The starting design is a 74-residue minibinder that lays three β-strands against the strands and neighbouring loops of its target, a phage ABA sandwich domain-containing protein. All structures and binding outcomes described here are predictions, with no affinity measurements behind them.

Target sequence: MTDRELLELAAKAAGIEVWPGIGVQSHMLFTRSAKSGYDGRVTGVEWNPLTDDGDALRLAVALRMEIDHNHPSDETPWVSVRAHPMRMCAVEDFEDECQRTAATRHAIVRTAAAIGETMQ

Starting design: GNNMKYKVTLIEFKVYPLFKEDGKDWVEVVMIFRIESKKETKHLVIFAIMTKEEAKETIKALEKAGFKVKEVNI

A model of the two together, with the target as the first chain:
Amino acid sequence: MTDRELLELAAKAAGIEVWPGIGVQSHMLFTRSAKSGYDGRVTGVEWNPLTDDGDALRLAVALRMEIDHNHPSDETPWVSVRAHPMRMCAVEDFEDECQRTAATRHAIVRTAAAIGETMQ
Amino acid sequence: GNNMKYKVTLIEFKVYPLFKEDGKDWVEVVMIFRIESKKETKHLVIFAIMTKEEAKETIKALEKAGFKVKEVNI
Repeated sequence: MTDRELLELAAKAAGIEVWPGIGVQSHMLFTRSAKSGYDGRVTGVEWNPLTDDGDALRLAVALRMEIDHNHPSDETPWVSVRAHPMRMCAVEDFEDECQRTAATRHAIVRTAAAIGETMQ
Repeated sequence: GNNMKYKVTLIEFKVYPLFKEDGKDWVEVVMIFRIESKKETKHLVIFAIMTKEEAKETIKALEKAGFKVKEVNI
């Protein structure tokens, strides 16, 4: 599954309106900005919980996800993310603690995307 | 398990209270196993509804089978 497909499913799960960019931005997804344009236009801002901490946190909160981390004594670092009532869970193993934040974003998106798949 | 092909580790065992029925406490258990081979690592996630007593027996069975079951409040 591509990153674009994951993001579209995750947005679907959370009821977040998204649309593709135009031209050189066609690979990006945009969502409604909290700011309105001064001329009444709807302003888009990129939406990408795989790369943006704020987008990931808001996605996890919208779906009331539980985030668990390995104990420091565990041989392999991991993070697990669950949307428990939906019985969806994603787990990411990684090598270095500097990867933990990105692994957590990825697990949040994978969990959300799994929910979105059930809505077809 | 088969040590030649796969290493299986229980990485998480979580217990969620559900309801009480017929004098029994019912829970949902989430078990997460890491399954490693030379070519890939993947995870098996199991959701199971059981009584609290059955969850305790499940922990004992896992320990007898050689799994480490960490940080379970039950």

Binder residues I11, I32 and V45 make nonpolar contacts with target W78, V91 and C89, respectively. Around them, binder K14, E28 and R34 pair with oppositely charged target side chains. Below, residues belong to the binder unless marked as the target's. Each round modifies the working design, meaning the best so far, and is judged against it.

Round 1 makes the substitution E28R on the second strand, where the glutamate hydrogen-bonds to target H84 and forms a salt bridge with target R87. The result is a predicted loss. The arginine only grazes target H84, and R34 stops packing against target D93. Reversing the charge probably turns an attraction to target R87 into repulsion.

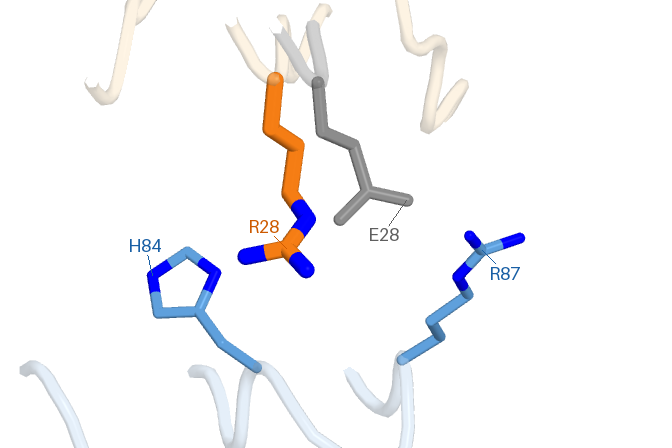
E28R beside target H84 and R87, with the old side chain in gray, the new one in orange and target residues in blue. Here and below, any dashes link polar atoms that lie close in one sampled model; the description keeps to bonds found in a majority of the models.

Round 2 tests E12P+Y16F on the first strand. E12 lies against target D68 and W78, hydrogen-bonds to target S80 and pairs with target R82, while Y16 hydrogen-bonds to target E66 and R82 and rests against target H84. The variant is a far poorer predicted binder, and its placement on the target is too uncertain to assign contacts. Proline may disrupt the strand, and phenylalanine lacks the hydrogen-bonding hydroxyl, but the two effects cannot be separated.

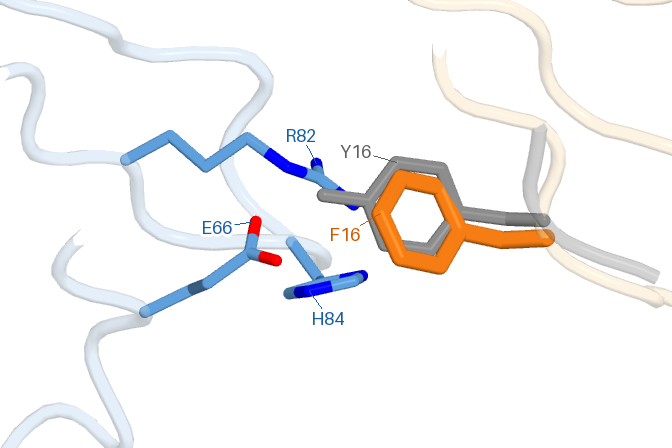
Y16F with target E66, R82 and H84.

In round 3, K7R+I11T replaces a lysine paired with target E75 and an isoleucine resting on target W78. The combination is expected to reduce affinity. R7 finds no lasting partner, T11 still meets target W78, and packing is lost between E12 and target D68 and between R34 and target D93. Either the missing salt bridge or the smaller, more polar side chain at position 11 could be responsible.

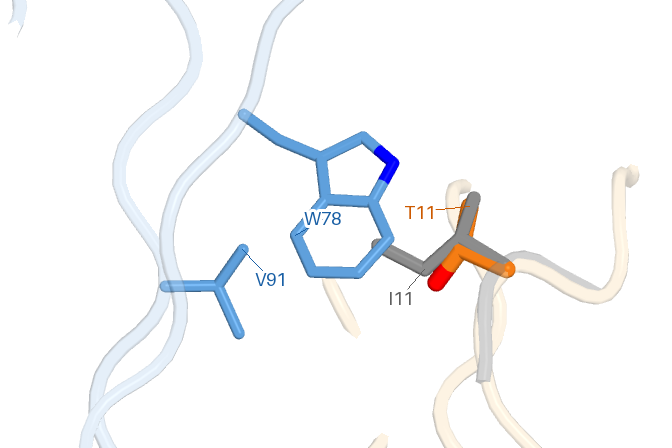
I11T near target W78 and V91.

Round 4 introduces I32L at a second-strand position that sits against target V91. This is predicted to be harmful. Leucine touches the same valine, so the contacts do not explain the result, although a β-branched residue may suit this strand position better.

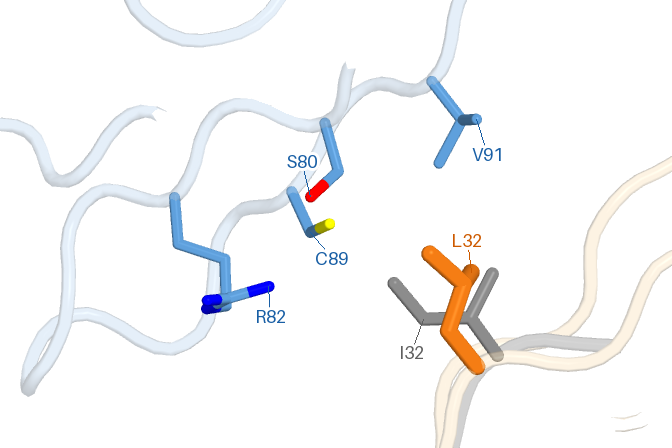
I32L among target S80, R82, C89 and V91.

Round 5, K14Q, removes a lysine that bridges target E66 and D68 while lying close to the positive charge of target R82. A large predicted loss follows. Glutamine makes only glancing contact with all three, and R34 no longer packs against target D93. The two salt bridges appear to be worth much more than any relief from repulsion.

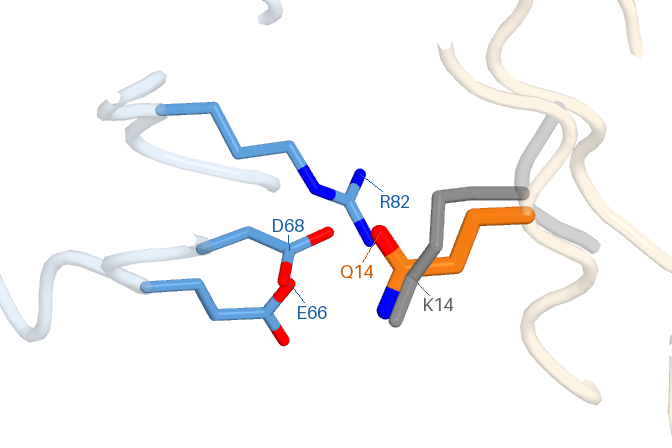
K14Q facing target E66, D68 and R82.

Round 6 places E71S in a binder loop, where the glutamate just brushes target H71. The substitution is predicted to be harmless, but it offers no advantage and is not kept. Serine has no persistent contact with the target, suggesting that this position contributes little.

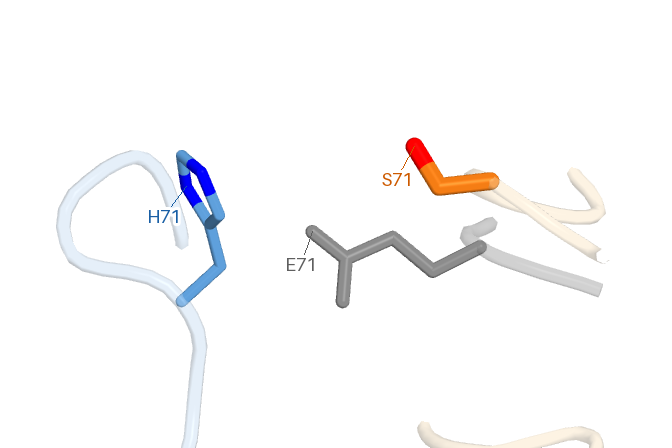
Binder E71S near target H71.

Round 7 combines I11L+K70R, altering the contact with target W78 and a loop salt bridge to target D74. The pair gives a predicted gain, and both substitutions enter the working design. L11 stays on target W78, while R70 keeps the salt bridge, packs against target H71 and hydrogen-bonds to target S73. Arginine's broad guanidinium group plausibly engages more of this target loop, although leucine may share the credit.

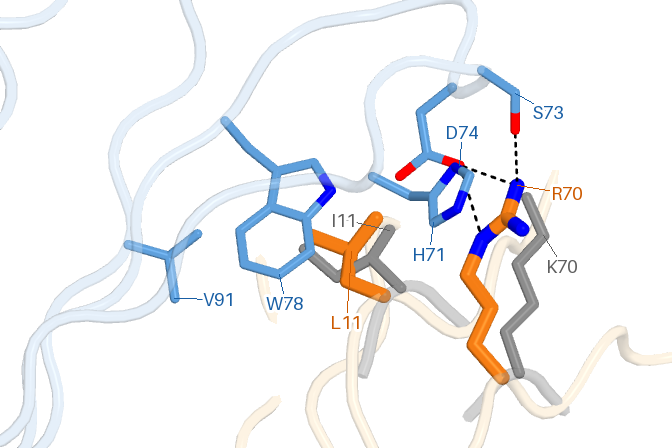
I11L+K70R with target H71, S73, D74, W78 and V91.

In round 8, R34F replaces a second-strand arginine that lies against target T76 and D93 and forms a salt bridge with the latter. The change is expected to reduce affinity sharply. Phenylalanine still meets target D93 but loses target T76. It also leaves the aspartate beside a nonpolar ring instead of a positive charge, which is the likely cost.

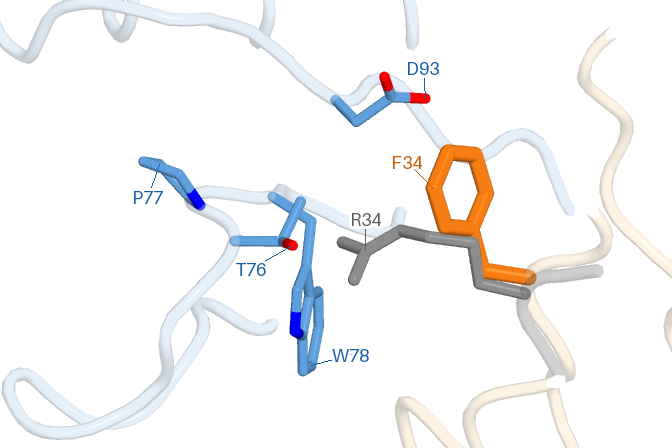
R34F beside target T76, P77, W78 and D93.

Round 9 tries R34Y at the same contact with target T76 and D93. This variant is also a much poorer predicted binder. Tyrosine scarcely reaches target D93, so a ring with a hydroxyl seems no replacement for arginine's charge and flexible reach.

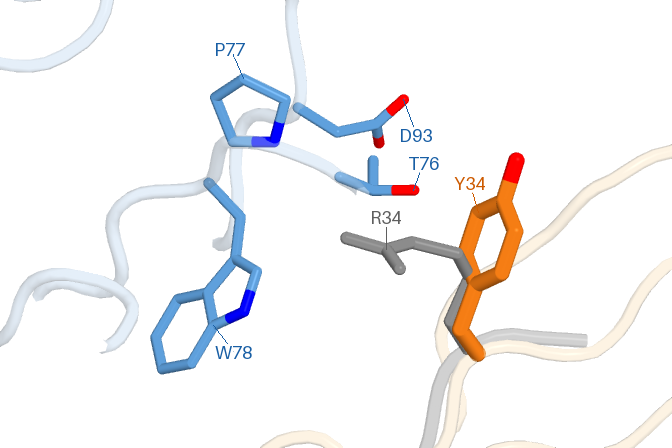
R34Y beside target T76, P77, W78 and D93.

Round 10 makes E12F+F47T. The glutamate contacts target D68, W78, S80 and R82, and the third-strand phenylalanine leans on target R87. Together the substitutions are predicted to be harmful. F12 packs against target D68, W78 and R82 without the former polar bonds, T47 hardly meets target R87, and E28 loses its hydrogen bond to target H84. Shrinking residue 47 may loosen this edge of the interface, but this round does not isolate it.

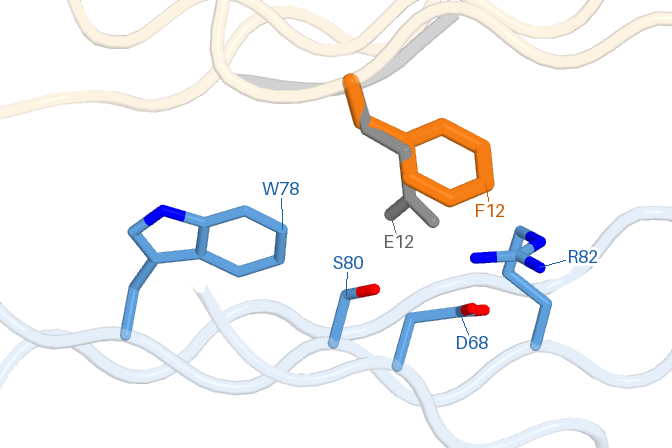
E12F among target D68, W78, S80 and R82.

Round 11, E12R+F47T, again changes the glutamate between target D68 and R82 and the ring on target R87. The outcome is a predicted loss. R12 forms a salt bridge with target D68, hydrogen-bonds to the backbone of target H69 and lies against target W78. Target R82 trades its hydrogen bond to Y16 for a salt bridge with E28 and is no longer close to K14. T47 keeps only a faint contact with target R87, for which the new interactions apparently do not compensate.

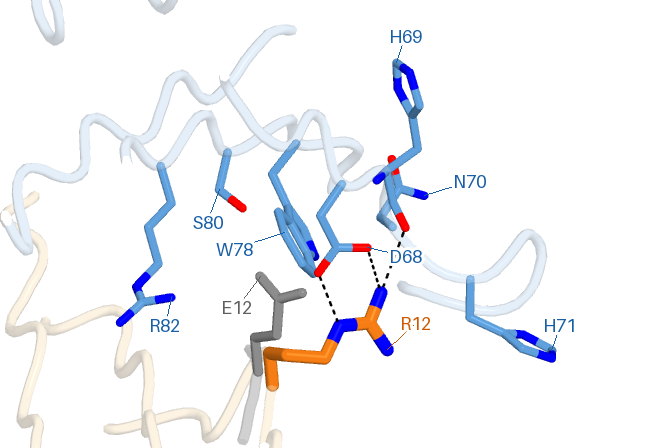
E12R, from the paired substitution, with target D68, H69, W78 and R82.

Round 12 applies E12R alone, replacing the salt-bridge partner of target R82 while leaving F47 in place. Predicted binding is essentially unchanged, and the working design keeps E12. R12 makes the same contacts as in round 11. Target R82 gains contacts with E28 and F47, but the hydrogen bonds from Y16 to target R82 and from E28 to target H84 disappear, so gains and losses may cancel. The comparison points to F47T as the harmful part of round 11.

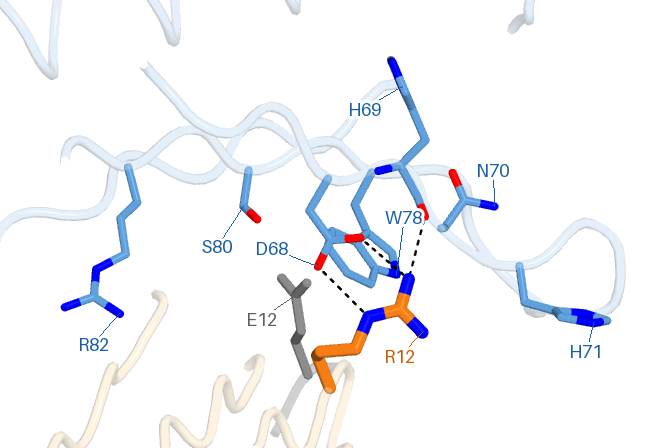
E12R alone with target D68, H69, W78 and R82.

In round 13, E28R+F47T alters two residues that touch target R87, of which E28 also hydrogen-bonds to target H84. The variant is a poorer predicted binder. Neither new side chain holds a stable contact with the target. This agrees with the earlier signs that the patch prefers an acid and a large ring, though the share of each substitution is unknown.

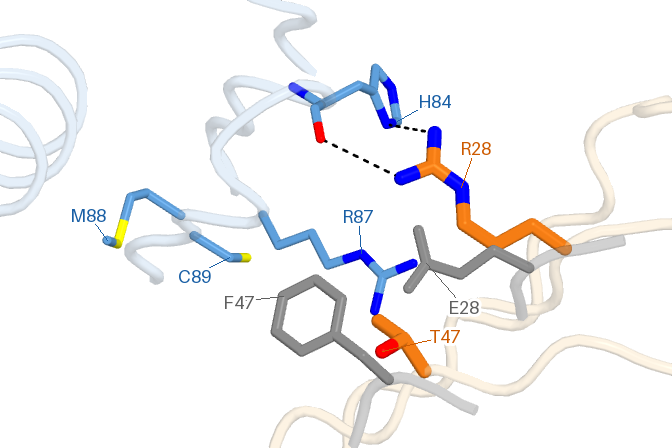
E28R+F47T opposite target H84, R87, M88 and C89.

Round 14, R34Y+R70G, replaces one arginine lying on target T76 and D93 and another engaging target H71, S73 and D74. The predicted loss is large, and no reliable bound arrangement emerges. R34Y was already very costly alone, and removing the loop side chain probably takes away a further point of attachment.

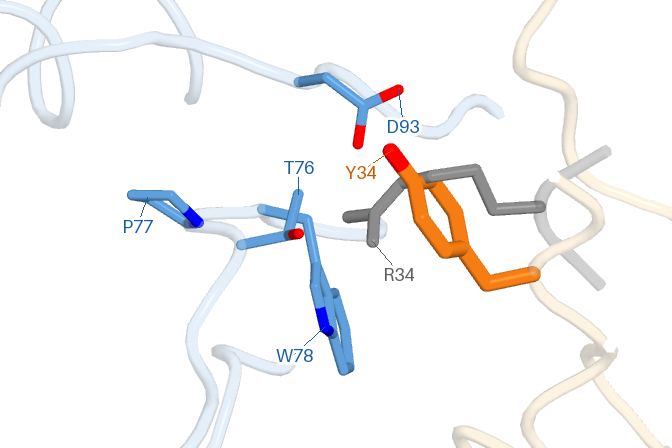
R34Y, from the paired substitution, with target T76, P77, W78 and D93.

Round 15 introduces E12L. The glutamate bonds to target S80 and R82 and touches target W78, but also sits against the like-charged target D68. The substitution is expected to enhance affinity and joins the working design. Leucine packs against target D68 and W78, V30 and F47 gain packing with target R82, and F47 also reaches target C89, while Y16 gives up its hydrogen bond to target R82. Relief of charge repulsion is probably only part of the reason, since arginine relieved it too without a net benefit. Nonpolar contact with the tryptophan and closer packing nearby may supply the rest.

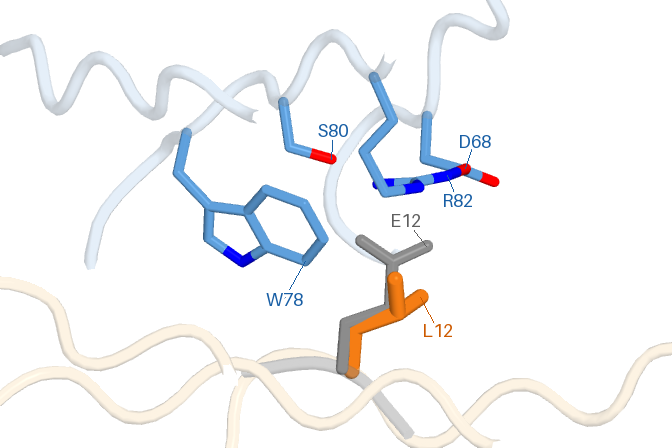
E12L among target D68, W78, S80 and R82.

In round 16, Y16D replaces a tyrosine that now both packs against and hydrogen-bonds to target E66 and H84. The change is predicted to be harmful. Aspartate gains a salt bridge with target R82 but brings a negative charge close to target E66. That repulsion and the lost tyrosine contacts likely outweigh the new ion pair.

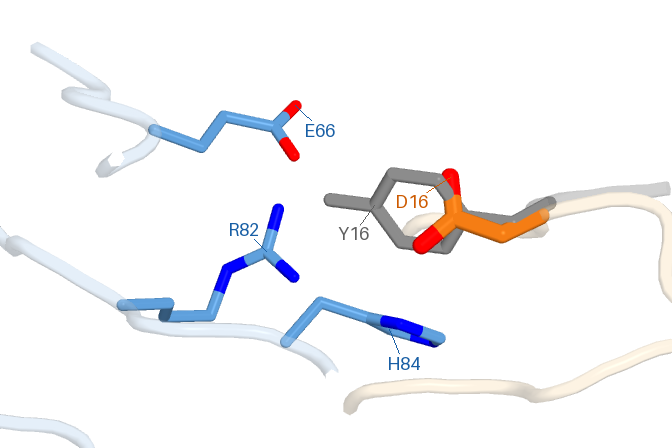
Y16D with target E66, R82 and H84.

Round 17 tests L11Y where leucine rests on target W78. There is no appreciable predicted gain or loss, and L11 stays. Tyrosine keeps the tryptophan contact, extends to target V91 and D93, and hydrogen-bonds to the aspartate. Meanwhile R34 loses its packing against target D93, so the larger residue may simply compete with a neighbour for the same surface.

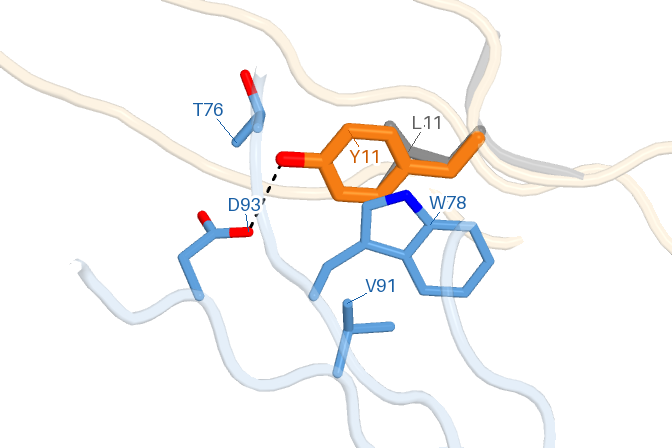
L11Y near target T76, W78, V91 and D93.

Round 18 makes T41H+F47Q on the third strand, where T41 skims target D93 and F47 covers target R82, R87 and C89. The pair is expected to reduce affinity. New hydrogen bonds link H41 to target D93, Q47 to target R87 through backbone groups, and Y16 to target R82. However, residue 47 no longer packs against target R82 or C89. The ring's broad contact may matter more than the added bonds, although a cost from T41H cannot be excluded.

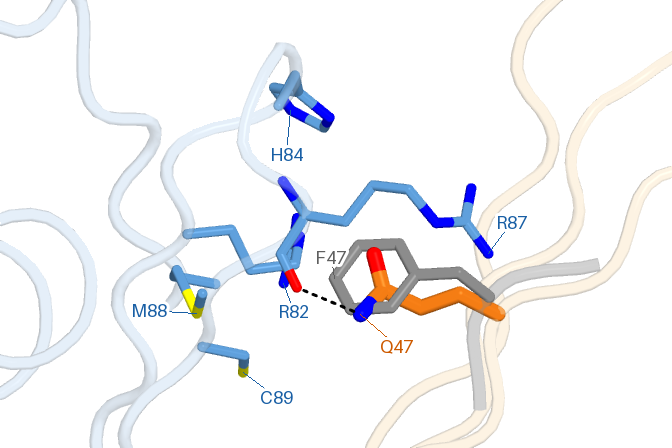
F47Q with target R82, H84, R87, M88 and C89.

In round 19, L11V+V45T changes the side chains lying on target W78 and C89, respectively. The result is a poorer predicted binder. Both new residues keep those partners, but L12 loses its packing against target D68. A shorter side chain at position 11 or a hydroxyl in the nonpolar contact at position 45 could be the cause, and the contacts do not settle which.

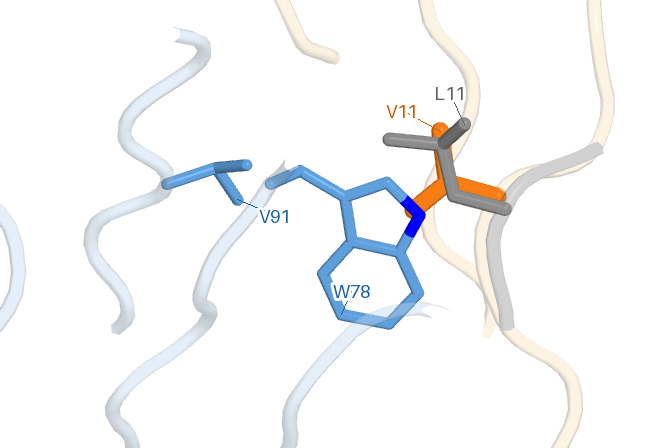
L11V near target W78 and V91.

The best design overall is the working design from round 15, which carries I11L+E12L+K70R. It is a far better predicted binder than the starting design, and its interface is modelled with confidence.

Final design: GNNMKYKVTLLLFKVYPLFKEDGKDWVEVVMIFRIESKKETKHLVIFAIMTKEEAKETIKALEKAGFKVREVNI

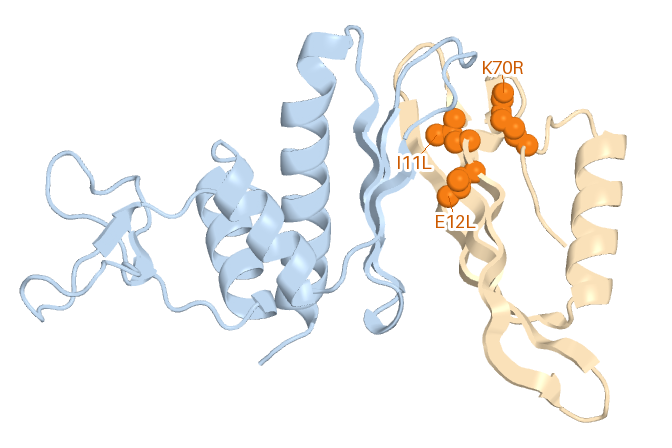
The final complex, with the target in pale blue, the binder in pale orange and the side chains of I11L+E12L+K70R as orange spheres.

The predictions favor a binder with a nonpolar centre surrounded by well-matched charges. The strongest requirements are positive side chains at binder positions 14 and 34, with lysine between target E66 and D68 and arginine on target D93. Glutamate suits position 28, opposite target H84 and R87, and tyrosine suits position 16, where it offers both packing and hydrogen bonds to target E66 and H84. Arginine at position 70 engages the target loop from H71 to D74, though its predicted benefit is seen only together with I11L.

In the centre, the predictions favor leucine at position 12 and leucine or tyrosine at position 11 against target W78, with isoleucine at position 32 on target V91. Valine at position 45 covers target C89, and phenylalanine at position 47 spans target R82, R87 and C89. The changes to avoid are removing the charge at position 14 or 34, reversing it at 28, placing an acid at 16 and exchanging the ring at 47 for a smaller polar group. Proline in the first strand and smaller or more polar residues at 11 and 45 are also suspect, though they appear only in paired substitutions. An extra hydrogen bond or salt bridge is not expected to help on this surface when it comes at the expense of existing packing.